# Mutating a minibinder against a Nevskia SET domain-containing protein

The target is a SET domain-containing protein from Nevskia.

Target sequence: MFLIPTYVAASGIHGLGVYTPVAIAAGTVVWELNPAIDWELSPDELEAMPEPFRSRIRAYSYLNVDGVYMLCGDNGKFMNHAATPNCFEDDIRTIAAVDIPANSELTCDYRAFEHAPWVHGLASG

Starting binder: LYPKKGKKTKKEILRAIEFLEFTFGLVKSFYGKIDLTTKSKKILPPVTEKQLKEMKKWVEEQKKELRKELKKQ

A model of the two together, with the target as the first chain:
Amino acid sequence: MFLIPTYVAASGIHGLGVYTPVAIAAGTVVWELNPAIDWELSPDELEAMPEPFRSRIRAYSYLNVDGVYMLCGDNGKFMNHAATPNCFEDDIRTIAAVDIPANSELTCDYRAFEHAPWVHGLASG
Amino acid sequence: LYPKKGKKTKKEILRAIEFLEFTFGLVKSFYGKIDLTTKSKKILPPVTEKQLKEMKKWVEEQKKELRKELKKQ
Repeated sequence: MFLIPTYVAASGIHGLGVYTPVAIAAGTVVWELNPAIDWELSPDELEAMPEPFRSRIRAYSYLNVDGVYMLCGDNGKFMNHAATPNCFEDDIRTIAAVDIPANSELTCDYRAFEHAPWVHGLASG
Repeated sequence: LYPKKGKKTKKEILRAIEFLEFTFGLVKSFYGKIDLTTKSKKILPPVTEKQLKEMKKWVEEQKKELRKELKKQ
């Protein structure tokens, strides 16, 4: 769950992206996993979903270290990857790595939390 | 959390209903739209009207079964 204001708009990186309407100081916790709104599925639970549910859920989920599909209940599912991101992951949190100006796109390194094999194809952003 | 085999608590049943509603909303948002926003950069085709109707029927069937289980609590 985002702990700061966010909005979704077209991205210069890929598709849609997540933006902040306010300036964010380095070290701010911008997102934290929230079991009340975020979703967890086992591979078996996902495979039991019919199409197009299964493909859409997989596409917007990340696969964690325990082999669980994690689907953000908020704008977090639209957050894009960058090779030099302005946010980093620390356990269940996403943290501003630098000062982020207002109306900047928030980005992270998917290699920090995505355990699906396709992530290894992300060389630079 | 969903679909889960075995006996569910009341809280788990309500949470599964929320998940069905949330995921139907996600699928519906791509009705008639090419999806260019996937994390893996995979392009997904537009959700068709036929798929949307089939998925709505499936969701309502699942919710009906979950509500029956809820009444047993």

None of these binders has been made or assayed; the structures and binding effects are all predictions.

Design 1. Lys4 to Arg. We'd expect binding on par with the starting binder, which remains the reference. In this binder loop, lysine only grazes target Glu45, whereas arginine forms a salt bridge with it, to no evident benefit.

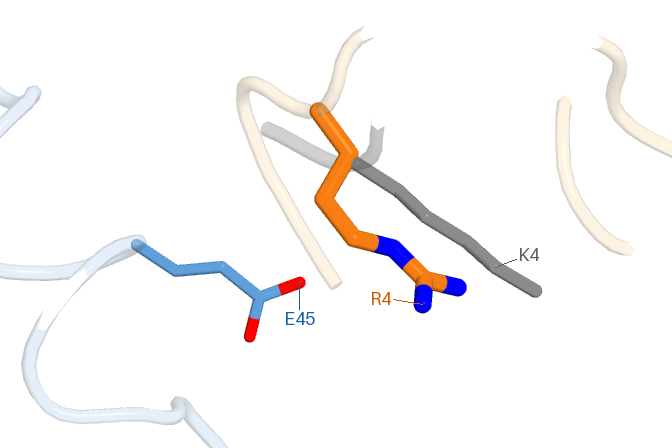
Lys4 to Arg beside target Glu45, with the old side chain gray, the new one orange and the target blue. In every panel, a dashed line is a polar contact in that particular model; the text follows the consensus of the predictions, so the two can differ.

Design 2. Phe19 to Ile. Relative to the reference, this mutation is predicted to weaken association greatly. Phe19, in the binder's first helix, rests against target Trp39, Leu41 and Met49. With isoleucine, no reliable bound arrangement emerges, suggesting that this hydrophobic patch needs the broad ring.

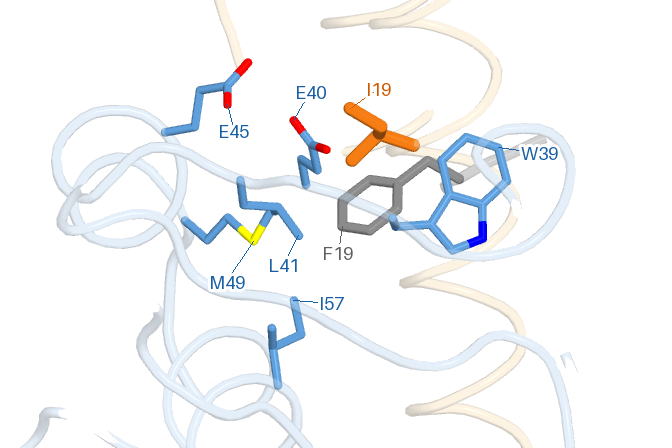
Phe19 to Ile among target residues including Trp39, Leu41 and Met49.

Design 3. Lys39 to Leu. This loop mutation has a neutral influence on modelled binding. Lysine makes a backbone hydrogen bond with target Ala59 and lies against target Lys77, Tyr110 and Trp118. Leucine keeps only the Tyr110 contact, so the lysine's charge appears dispensable.

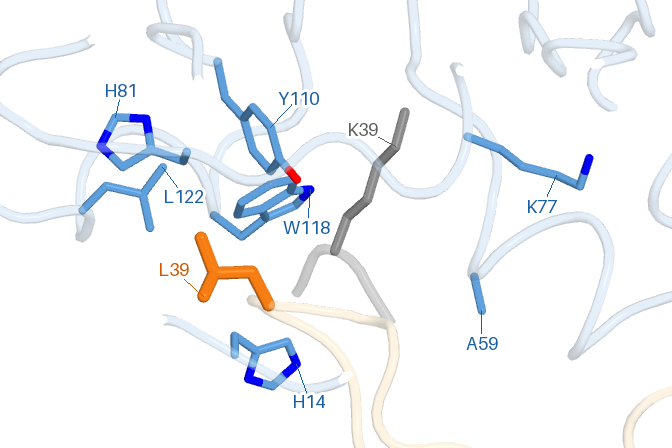
Lys39 to Leu near target Ala59, Lys77, Tyr110 and Trp118.

Design 4. Tyr2 to Trp, Thr37 to Ser and Lys39 to Arg. We'd expect stronger binding from these loop mutations, and this design becomes the reference. Arg39 retains the lysine's contacts, leans on target Tyr60 and adds hydrogen bonds to the target backbone at Tyr60 and Gly76, as suits a donor-rich guanidinium group. Ser37 gives up target Gly15 and trades a hydrogen bond with Tyr60 for one with the backbone of target Leu16. Trp2 stays against target Met49 but loses a backbone bond to Glu45. No mutation can be credited individually.

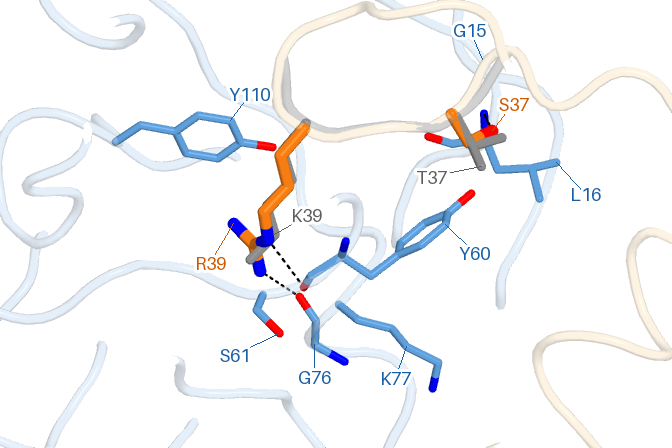
Lys39 to Arg and Thr37 to Ser with target Leu16, Tyr60, Gly76 and Tyr110.

Design 5. Arg39 to Ala and Trp58 to Tyr. Relative to the new reference, the pair weakens the predicted association. Alanine holds no lasting target contact where arginine had a hydrogen-bond network. In the second helix, the smaller Tyr58 still meets target Pro50 and Phe53 but no longer Met49. Either loss could matter.

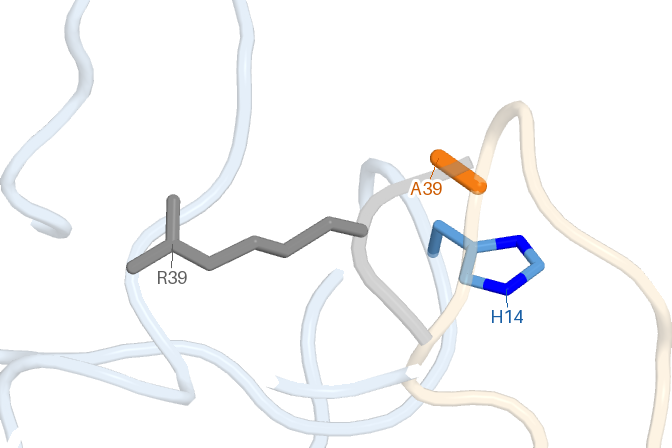
Arg39 to Ala near target His14, with the old binder overlaid on the new pose.

Design 6. Asp35 to Met and Arg39 to Met. Together these loop mutations strongly disfavor modelled binding. Asp35 forms a salt bridge with target Arg56 and a hydrogen bond with Tyr60, while Met35 hardly reaches the target. Met39 still lies along target Tyr60, Lys77 and Tyr110, but without arginine's hydrogen bonds. Nonpolar contact seems a poor substitute for these polar links.

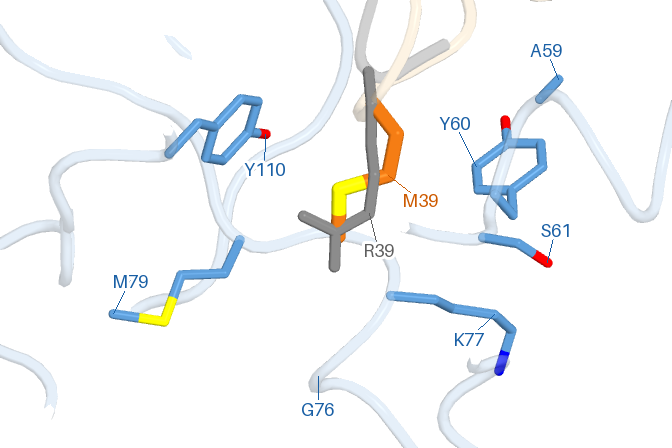
Arg39 to Met beside target Tyr60, Ser61, Lys77 and Tyr110.

Design 7. Leu44 to Phe. For this variant we'd expect stronger binding, and it takes over as the reference. From its loop, leucine touches only target Arg56, whereas phenylalanine spreads across Ser55, Arg56 and Ala59 of the target helix. That wider coverage probably explains the gain. Nearby contacts shift too: binder Leu26 meets target Tyr60, and binder Asp35 loses its salt bridge.

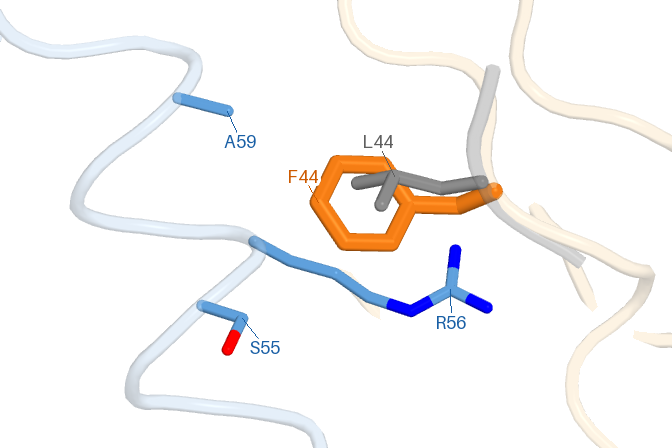
Leu44 to Phe against target Ser55, Arg56 and Ala59.

Design 8. Ser37 to His, Lys41 to Gly and Phe44 to Gln. These mutations sharply weaken the computed association. Gln44 hydrogen-bonds to target Arg56 but leaves Ser55 and Ala59, and Gly41 nearly loses target His14. His37 preserves the bond to the target Leu16 backbone. Lost aromatic coverage and a floppier loop are plausible causes, though neither is isolated.

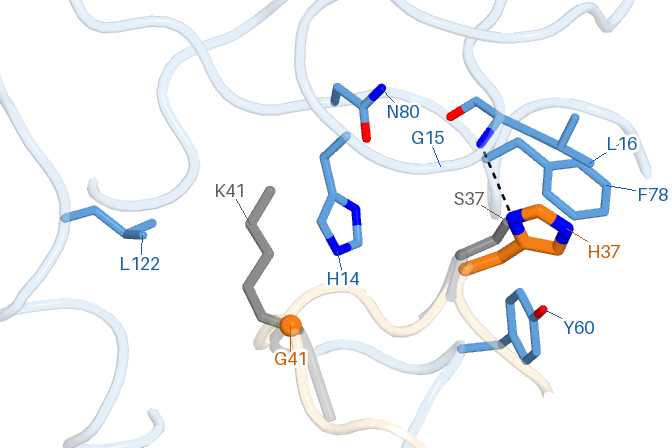
Ser37 to His and Lys41 to Gly near target His14, Gly15, Leu16 and Tyr60.

Design 9. Leu1 to Gln and Arg39 to Glu. The combination is predicted to disfavor binding heavily. Glu39 abandons arginine's site among target Ala59, Tyr60, Tyr62, Gly76, Tyr110 and Phe113 and touches His14 instead. A carboxylate cannot donate hydrogen bonds to backbone carbonyls, which may explain the move. Gln1 picks up target Trp39 and Glu40 while losing a backbone bond to Glu45.

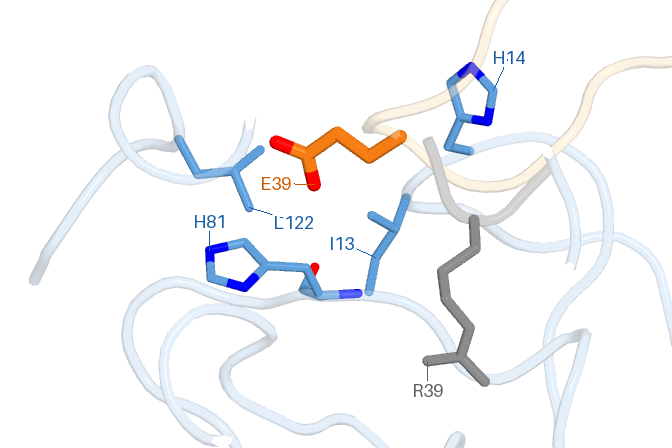
Arg39 to Glu near target Ile13, His14 and His81, with the old binder superimposed on the new pose.

Design 10. Phe22 to Leu. We'd expect weaker binding than the reference's. From the first helix, phenylalanine contacts target Trp39, Leu71, Gly73 and Lys77. Leucine reaches only Trp39 and Gly73, so it probably underfills the site.

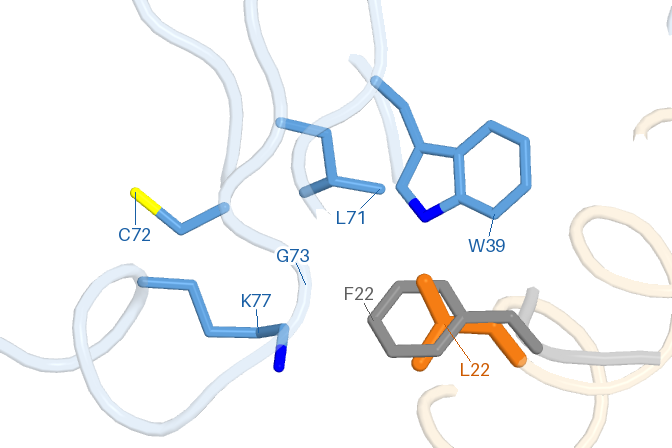
Phe22 to Leu among target Trp39, Leu71, Gly73 and Lys77.

Design 11. Phe22 to Tyr and Leu36 to Asn. The pair strengthens the predicted association and is carried forward in a new reference. Tyr22 keeps the ring against target Trp39, Leu71 and Gly73, and its hydroxyl hydrogen-bonds to target Lys77 and the Cys72 backbone. In the loop, Asn36 makes the same backbone bond to target His14 as leucine. The contacts point to tyrosine, but its effect is not separated from asparagine's.

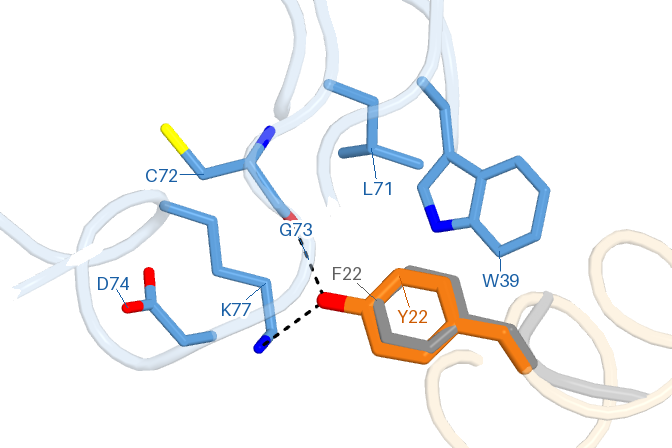
Phe22 to Tyr with target Trp39, Leu71, Cys72 and Lys77.

Design 12. Arg15 to Tyr and Phe30 to Met. These first-helix mutations strongly disfavor computed binding. Arg15 hydrogen-bonds to the target backbone at Pro35, Ala36 and Asp38; tyrosine stays beside target Trp39 but bonds to the Glu40 backbone instead. Met30 only brushes target Tyr60, on which Phe30 rests. Both changes may contribute.

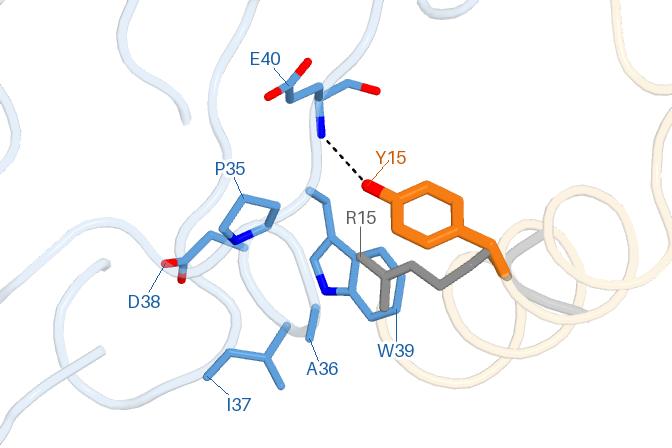
Arg15 to Tyr beside the target stretch from Pro35 to Glu40.

Design 13. Tyr22 to Trp. For this variant we'd expect weaker binding. Tryptophan contacts target Trp39, Leu71, Gly73 and Lys77 but lacks tyrosine's hydrogen bonds to Cys72 and Lys77. Taken with the leucine result, this suggests a site suited to a six-membered ring, where extra bulk cannot replace a well-placed hydroxyl.

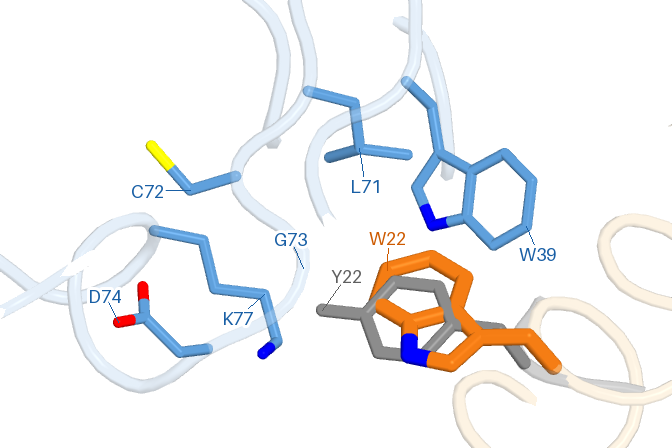
Tyr22 to Trp among target Trp39, Leu71, Cys72 and Lys77.

Design 14. Ser37 to Val. Relative to the reference, this mutation weakens the modelled association. Serine sits against target Leu16 and Phe78 and bonds to the Leu16 backbone. Valine, branched and without a hydroxyl, moves to target Ala59 and Tyr60. Binder Thr38 takes up the Leu16 bond and Asp35 regains its salt bridge, but the rearranged loop apparently fits less well.

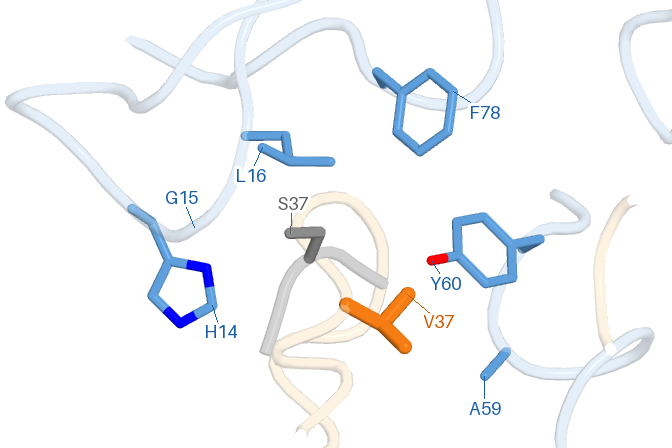
Ser37 to Val near target Leu16, Ala59, Tyr60 and Phe78.

Design 15. Phe19 to Asp. This mutation is predicted to disfavor binding severely. Aspartate keeps target Trp39 but loses Leu41 and Met49, and a charge is probably costly on so nonpolar a surface. Since isoleucine also fares badly, hydrophobicity alone seems insufficient here.

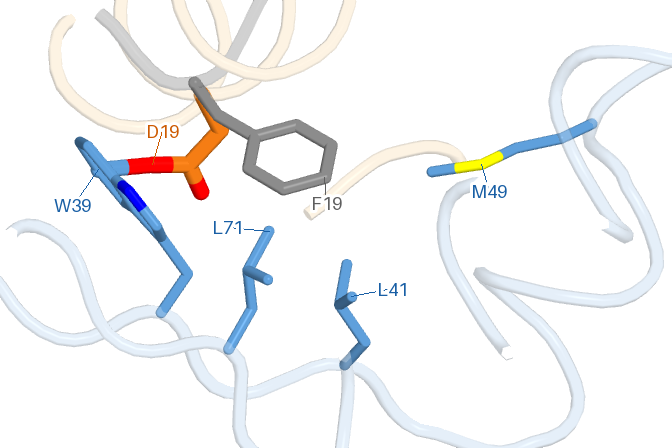
Phe19 to Asp with target Trp39, Leu41, Met49 and Leu71.

Design 16. Glu18 to Asp, Ser37 to Phe and Arg39 to Ala. We'd expect weaker binding than the reference's. Asp18, in the first helix, preserves the contact with target Trp39. Phe37 lies against target Gly15 and Leu16 without serine's hydrogen bond, and Ala39 touches target Tyr110 and Trp118 but loses the bonds to Ala59 and Gly76. The loop changes are the likelier cause.

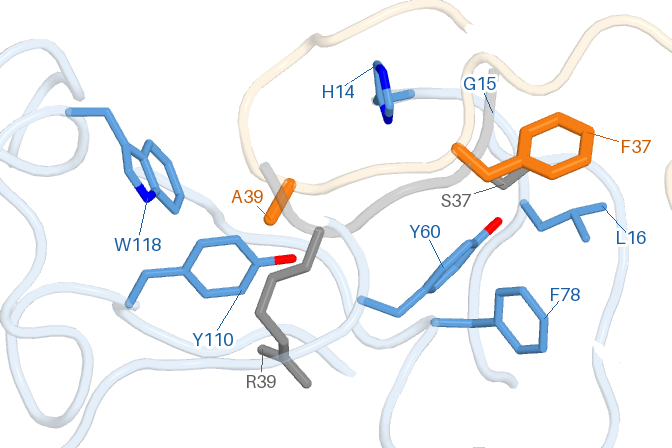
Arg39 to Ala and Ser37 to Phe near target Gly15, Leu16, Tyr110 and Trp118.

Design 17. Pro46 to Ile. This mutation greatly weakens the predicted association. Either loop residue merely skims target Arg56, so direct contacts do not explain the result. Proline may hold the backbone in shape, since contacts vanish elsewhere, including binder Thr23 with target Phe53 and the backbone bond between binder Ser40 and target Ala59.

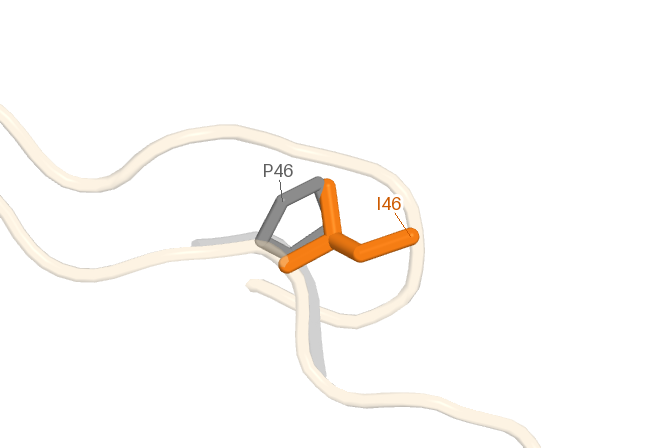
Pro46 to Ile, with no target residue near enough to draw.

The best overall is design 11, which has a confidently modelled interface and is predicted to bind far better than the starting binder. It carries Tyr2 to Trp, Phe22 to Tyr, Leu36 to Asn, Thr37 to Ser, Lys39 to Arg and Leu44 to Phe.

Final binder: LWPKKGKKTKKEILRAIEFLEYTFGLVKSFYGKIDNSTRSKKIFPPVTEKQLKEMKKWVEEQKKELRKELKKQ

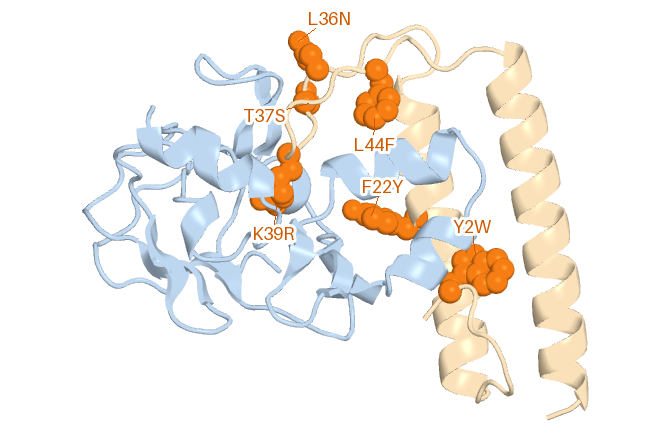
The final complex, with the target pale blue, the binder pale orange and the mutated side chains as orange spheres.

Against this target, the predictions favor aromatic side chains at the main hydrophobic contacts. Single mutations support binder Phe19 on target Trp39, Leu41 and Met49, and binder Phe44 across target Ser55, Arg56 and Ala59. They also support a six-membered ring at binder position 22, probably best as a tyrosine that bonds to target Cys72 and Lys77.

In the binder loop, they favor a small hydrogen-bonding serine at 37 and a retained proline at 46. Binder Arg15 and Arg39, which bond to the target backbone, and Asp35, Phe30 and Trp58 also look worth keeping, though that evidence comes from combined mutations. The predictions argue against aliphatic or acidic replacements at 19, a smaller or bulkier residue at 22, and stripping the loop of its hydrogen-bonding side chains. An added salt bridge is not in itself a sign of better predicted binding.